# Fitting a helical minibinder to a DUF4160 protein

The binder covers a surface formed by a helix near the target's C-terminus, the tail that follows it, and two neighboring loops. The target is a DUF4160 domain-containing protein from Senegalimassilia, and the sequence used may represent a single domain.

Target sequence: MGMTPIYFREGGLAFGWFSNESGEPAHVHVFKGKDRSTSAKFWLNEDGPELAHNKARLSDRELRIAYAHINANRYRLMARWLSQFGA

The starting design has 63 residues and lays two helices against this surface.

Starting sequence: MSEEELRRLFRQAMKAYRRFKRYKRRVAEDGDDPETRRRLREAKREFTKAFKEFLRALEEEES

Computed backbone of the complex, before any changes:
């Protein structure tokens, strides 16, 4: 549903959101390669990112890399989430 | 701005956001009565304040 705005890319992973994400807790999607139909979803919790699902079937290594990037960018990701979906 | 203060503002914004979304959902699902609408407006105001404070701190840290 909707477009898939990408906020940033690192190491073959893309991080972003679907266009219509109203009502959910703050999160970010991780996409592998150019496929945007599935993702790995992480909640943006106070204590760090938490994997919600891995429908894109990222490997354990890819999930650890994604976690590290989301954690390193957690404040910017939360600010972007709130700007897009919090009003 | 210290990392600890940025973390505090982050947590404050997240808490306010969750409260705001809870009332927004209540209005959408249970209908909106005057009391619930009032609480939603208050929650939105508090979220907006907390988010702006967090955003300003984040922008200063990254400048």
């Amino acid at each position: 549903m909707g477009m898939t705005p990408i906020y940033f890319r690192e190491g073959g992973l893309a991080f972003g959101w679907f266009s219509n994400e109203s009502g959910e807790p703050a999160h970010v999607h991780v996409f592998k390669g150019k496929d945007r139909s599935t993702s790995a979803k992480f909640w943006l919790n106070e204590d760090g990112p938490e994997l919600a699902h891995n429908k894109a079937r990222l490997s354990d290594r890819e999930l650890r890399i994604a976690y590290a990037h989301i954690n390193a960018n957690r404040y910017r990701l939360m600010a972007r989430w709130l700007s897009q979906f919090g009003a | 701005m210290s990392e600890e203060e940025l973390r505090r503002l982050f947590r404050q914004a997240m808490k306010a956001y969750r409260r705001f979304k809870r009332y927004k959902r209540r209005v959408a699902e249970d209908g909106d009565d005057p009391e619930t609408r009032r609480r939603l407006r208050e929650a939105k105001r508090e979220f907006t304040k907390a988010f702006k404070e967090f955003l300003r701190a984040l922008e200063e840290e990254e400048s």

All structures and effects on binding described here come from computation, not measurement. Each candidate is built from, and compared with, the best design so far, called the working design. Mutations always refer to the binder.

## The first helix and the Tyr75–Met78 surface

The first candidate combines Phe10→Tyr, Met14→Leu, Lys24→Arg and Ala57→Gln. Phe10 rests against the target's Glu46, Tyr75 and Met78, Met14 touches Met78, and Lys24 hydrogen-bonds to the backbone of Ala87. Ala57 has no lasting contact. Affinity is expected to stay about the same, so the set is not kept. Tyr10 adds a hydrogen bond to the target's Asn45 backbone, Leu14 also reaches Asn45 and Glu46, Arg24 preserves the Ala87 bond, and Gln57 remains uninvolved. Individual gains and losses could be canceling.

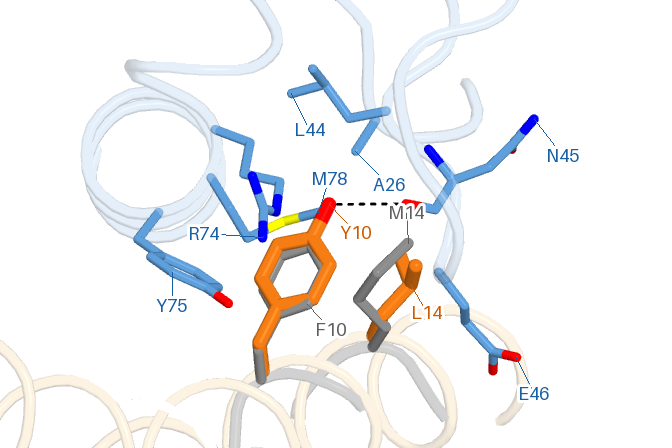
Phe10→Tyr and Met14→Leu near the target's Asn45, Glu46, Tyr75 and Met78, with old side chains gray, new ones orange and target residues blue. The close-ups each come from a single predicted structure, whose polar contacts are dashed; the text follows the consensus of the predictions, so the two can differ.

Met14→Thr shortens the side chain that meets the target's Met78. No appreciable change in affinity is expected, and methionine stays. Threonine touches both Glu46 and Met78, suggesting that a long side chain is not required here.

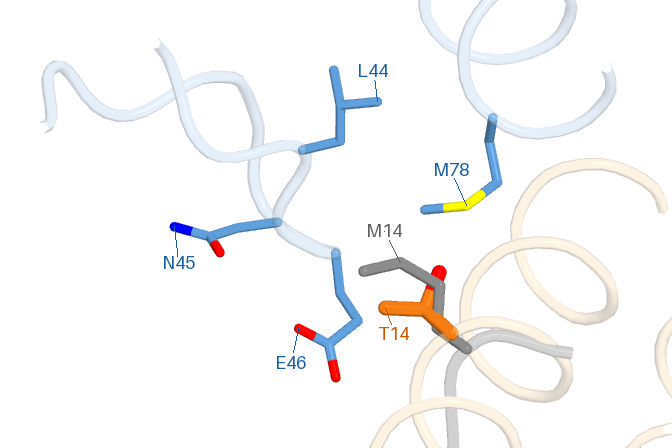
Met14→Thr beside the target's Asn45, Glu46 and Met78.

Leu6→Tyr places an aromatic ring where leucine lies against the target's Tyr75. This is expected to reduce affinity and is set aside. The candidate has no reliably modeled binding arrangement, perhaps because the larger, rigid side chain fits poorly beside Tyr75.

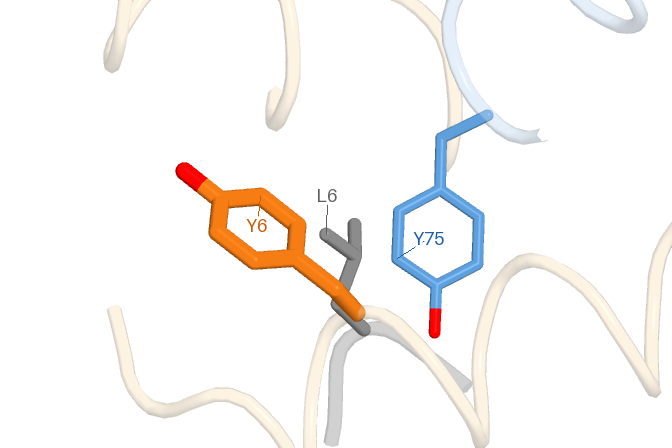
Leu6→Tyr next to the target's Tyr75.

Glu3→Ala removes a carboxylate that forms a salt bridge with the target's Arg74 and a hydrogen bond with Tyr75. Predicted affinity is essentially unchanged, and the mutation is not adopted. Alanine makes no stable contact, while the binder's Arg11 and Phe47 lose touch with Glu46 and Gly86, respectively. Glu3's bonds may be worth little because water competes well for polar groups at an interface's edge.

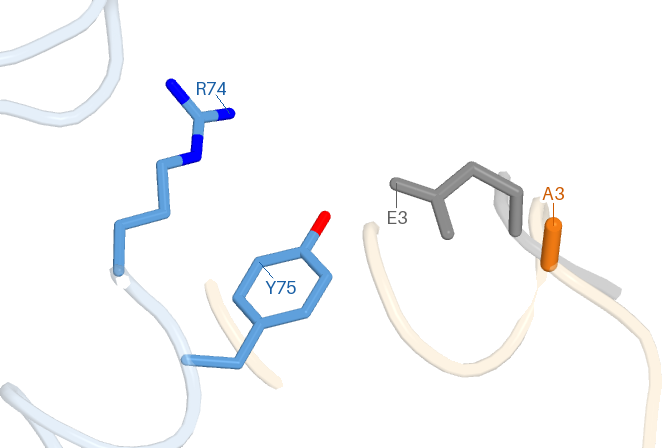
Glu3→Ala with the target's Arg74 and Tyr75.

Phe10→Arg exchanges the ring lying on the target's Glu46, Tyr75 and Met78 for a flexible, positive side chain. The candidate is expected to have reduced affinity and is dropped. Its placement on the target is uncertain. Although arginine could in principle pair with Glu46, its charge probably suits Tyr75 and Met78 poorly.

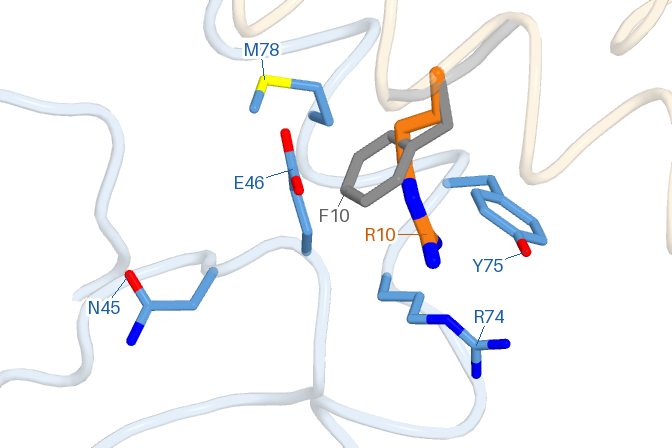
Phe10→Arg, overlaid on the earlier design's pose, near the target's Glu46, Arg74, Tyr75 and Met78.

## Aromatic side chains across both helices

The next candidate carries Leu6→Tyr, Phe20→Thr, Phe51→Tyr and Leu58→Tyr. On the target, Leu6 touches Tyr75, Phe20 touches Ala87, Phe51 covers Ala79, Leu82 and Ser83, and Leu58 meets Tyr75 and Arg76. Together the mutations are expected to reduce affinity, and none is retained. No dependable complex emerges. Leu6→Tyr is unfavorable alone and could account for this, so the others cannot be judged.

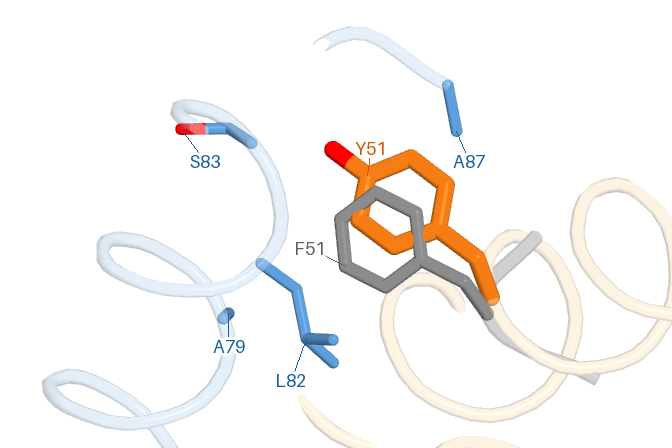
Phe51→Tyr among the target's Ala79, Leu82, Ser83 and Ala87.

Phe10→Asp puts a short acid in place of the ring against the target's Glu46, Tyr75 and Met78. It is expected to reduce affinity, leaving the working design unchanged. Again the binder cannot be placed with confidence. Since neither charge is favored, loss of nonpolar packing is the likely common cause, and aspartate may also repel Glu46.

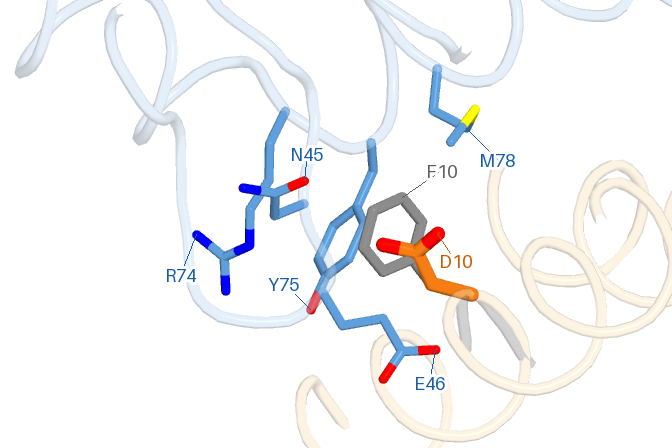
Phe10→Asp, superimposed on the earlier design's pose, with the target's Glu46, Arg74, Tyr75 and Met78.

On the second helix, Phe47→Glu replaces a ring that contacts the target's Leu82 and Gly86. Reduced affinity is expected, so phenylalanine remains. The model gives no trustworthy binding geometry. A carboxylate is costly to remove from water, and this nonpolar patch probably offers little compensation.

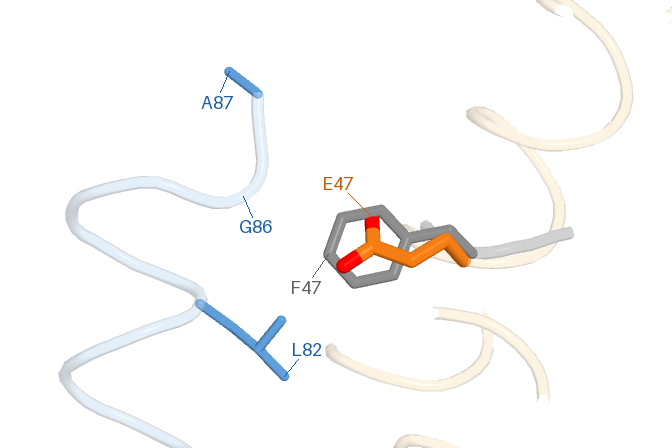
Phe47→Glu facing the target's Leu82, Gly86 and Ala87.

## The Gly23 loop and Arg76

Lys21→Arg changes a first-helix residue that only grazes the target's Gly23 and Phe85. This mutation is expected to enhance affinity greatly, and the candidate becomes the working design. Arginine hydrogen-bonds to the Gly23 backbone and lies against Glu24 and Pro25. Along the target's helix, the binder's Phe54 gains contact with Met78 while Phe51 loses Ala79. Both residues are positive, so the benefit probably comes from the reach and flat, hydrogen-bonding guanidinium group of arginine, which may secure the loop.

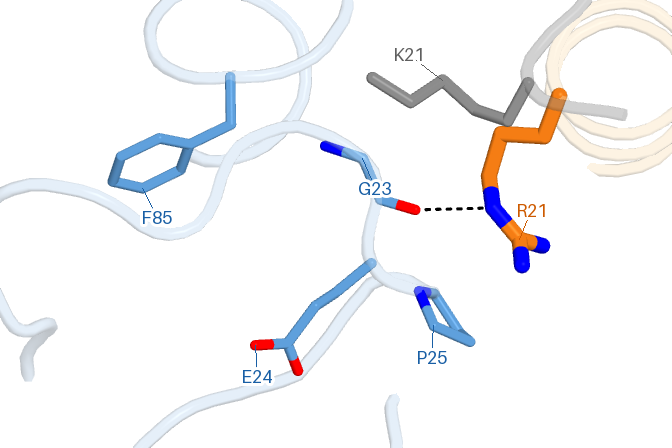
Lys21→Arg with the target's Gly23, Glu24, Pro25 and Phe85.

Glu62→Leu alters a residue that both leans on the target's Arg76 and forms a salt bridge with it. The change is expected to reduce affinity and is not kept. Leucine still touches Arg76 but cannot pair with its charge. This salt bridge apparently matters more than the one made by the binder's Glu3.

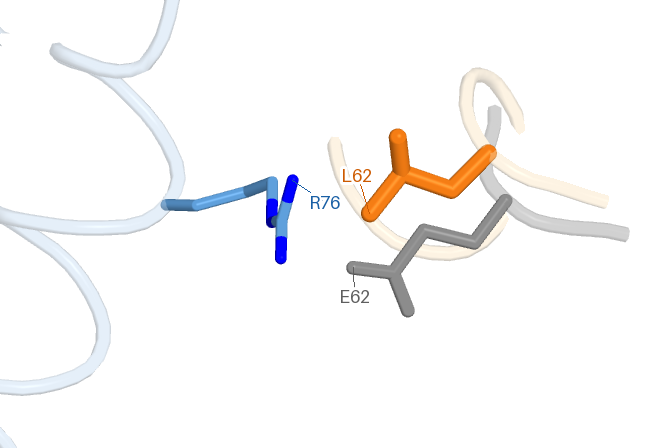
Glu62→Leu beside the target's Arg76.

Another candidate joins Arg7→Lys, Arg21→Ala, Phe47→Tyr and Leu58→Asn. Arg7 only brushes the target's Tyr75, Arg21 holds the Gly23 loop, Phe47 meets Leu82 and Gly86, and Leu58 meets Tyr75 and Arg76. The combination is expected to reduce affinity sharply and is discarded. No convincing bound arrangement is found. Removing Arg21 is a plausible cause, although the added polarity at positions 47 and 58 may contribute.

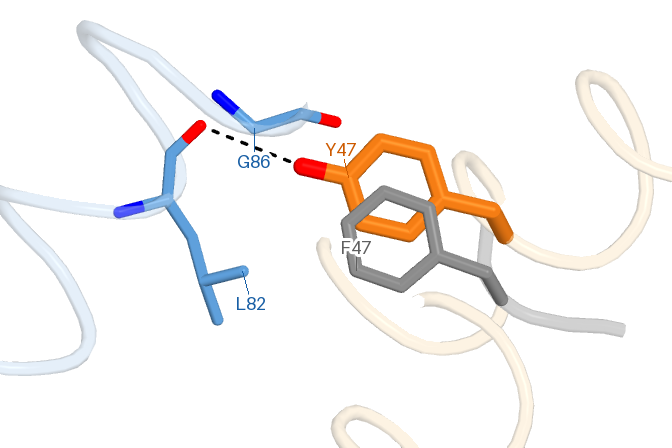
Phe47→Tyr near the target's Leu82 and Gly86.

## The acidic loop around Glu46

Arg11→His replaces a residue that, in the working design, touches the target's Glu46 and forms a salt bridge with Asp47. Affinity is expected to hold roughly steady, and arginine stays. Histidine keeps only the Glu46 contact, while the binder's Lys24 regains its bond to the Ala87 backbone. The Asp47 bridge thus seems dispensable.

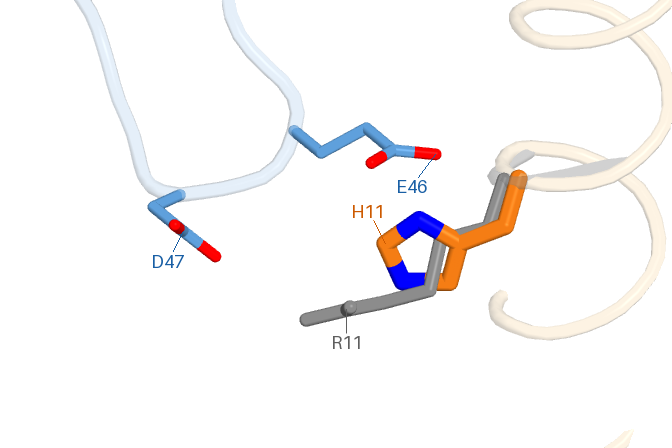
Arg11→His with the target's Glu46 and Asp47.

Phe10→Tyr is now tested alone, at a position where phenylalanine contacts the target's Tyr75 and Met78. It is expected to reduce affinity and is not adopted. Tyrosine keeps those contacts, touches Glu46 and hydrogen-bonds to the Asn45 backbone, so the contacts do not explain the loss. The hydroxyl may cost more to desolvate than its bond repays, a penalty that the first candidate's different sequence could have masked.

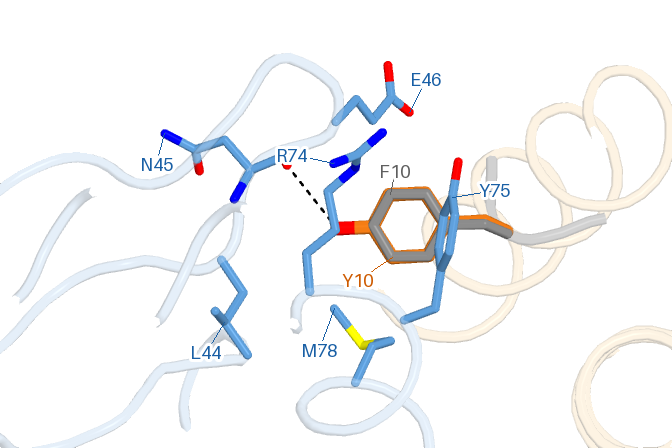
Phe10→Tyr near the target's Asn45, Glu46, Tyr75 and Met78.

Met14→Ile introduces a branched side chain where methionine currently touches the target's Asn45, Glu46 and Met78. Enhanced affinity is expected, and this becomes the working design. Isoleucine retains Glu46 and Met78, the binder's Phe10 reaches Arg74, and Lys24 bonds to the Ala87 backbone. Isoleucine may fit better by being less flexible than methionine and more hydrophobic than threonine. That inference is tentative, because threonine and leucine were tested before Arg21 was present, and leucine only alongside other mutations.

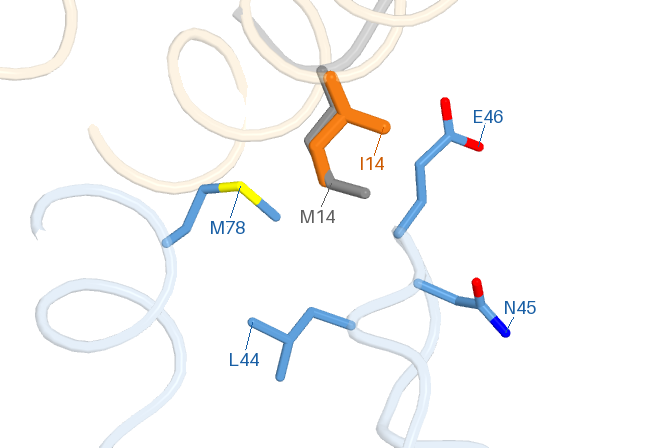
Met14→Ile beside the target's Asn45, Glu46 and Met78.

## The target's tail and the flanks of its helix

Lys24→Trp substitutes a bulky ring for the amine that hydrogen-bonds to the target's Ala87 backbone. This is expected to reduce affinity, so lysine remains. Tryptophan contacts Gly23 instead. The binder's Tyr17 and Phe47 trade Gly86 for Phe85, and Phe20 loses Ala87. The tail seems to sit better with a long, positive hydrogen-bond donor here, consistent with arginine preserving the bond earlier.

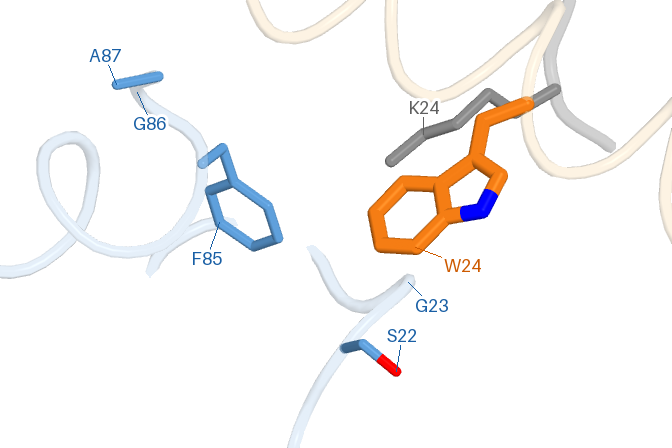
Lys24→Trp among the target's Gly23, Phe85, Gly86 and Ala87.

Arg7→Asn, Arg11→Lys, Ala13→Val and Arg22→Lys are made together. Arg7 sits near the like charge of the target's Arg74, Arg11 contacts Glu46 and pairs with Asp47, Ala13 scarcely reaches Leu82, and Arg22 has no persistent partner. The candidate is expected to enhance affinity, and all four mutations are carried forward. Asn7 hydrogen-bonds to Tyr75, Val13 packs against Leu82, Lys11 keeps only Glu46, and Lys22 stays uninvolved. The binder's Phe47 loses Gly86. Relieved repulsion and fuller packing are plausible explanations, but no single mutation can be credited.

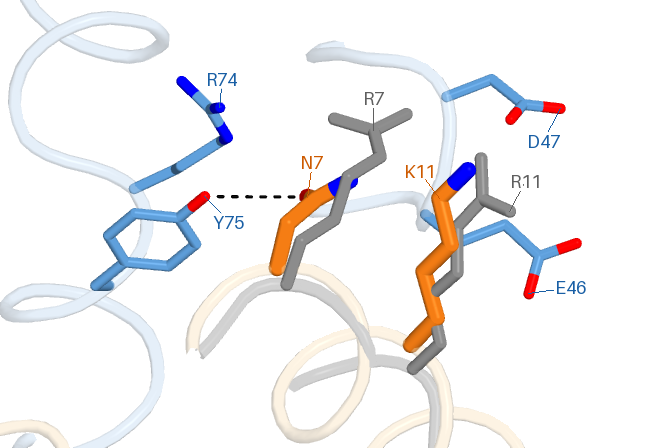
Arg11→Lys and Arg7→Asn with the target's Glu46, Asp47, Arg74 and Tyr75.

## What the target wants from a binder

This last candidate is the best overall, carrying Arg7→Asn, Arg11→Lys, Ala13→Val, Met14→Ile, Lys21→Arg and Arg22→Lys. Its interface is modeled with confidence, and its affinity is expected to be far higher than the starting design's.

Final sequence: MSEEELNRLFKQVIKAYRRFRKYKRRVAEDGDDPETRRRLREAKREFTKAFKEFLRALEEEES

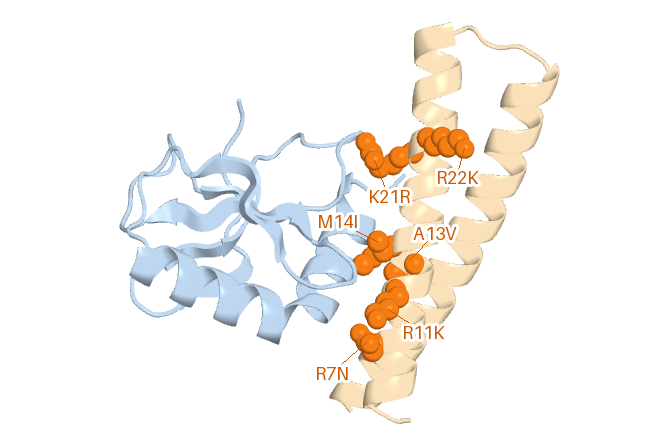
The whole final complex, with the target pale blue, the binder pale orange and side chains that differ from the start as orange spheres.

The predictions favor nonpolar coverage of the target's Tyr75, Met78 and Leu82, supplied by the binder's Leu6, Phe10, Ile14 and Phe47. The binder's Val13, Tyr17, Phe51, Phe54 and Leu58 extend that coverage in the model, although none was tested alone.

Around this center, the predictions favor specific polar partners. Arginine at binder position 21, which engages the target's Gly23–Pro25 loop, gives the largest expected gain. Lys24 suits the Ala87 backbone, and Glu62 suits Arg76. A neutral residue at position 7 may help near Arg74, whereas the salt bridges from positions 3 and 11 appear optional.

The changes to avoid, by these predictions, are a charge or hydroxyl at binder position 10, an acid at 47, bulky aromatics at 6 or 24, and loss of the acid at 62.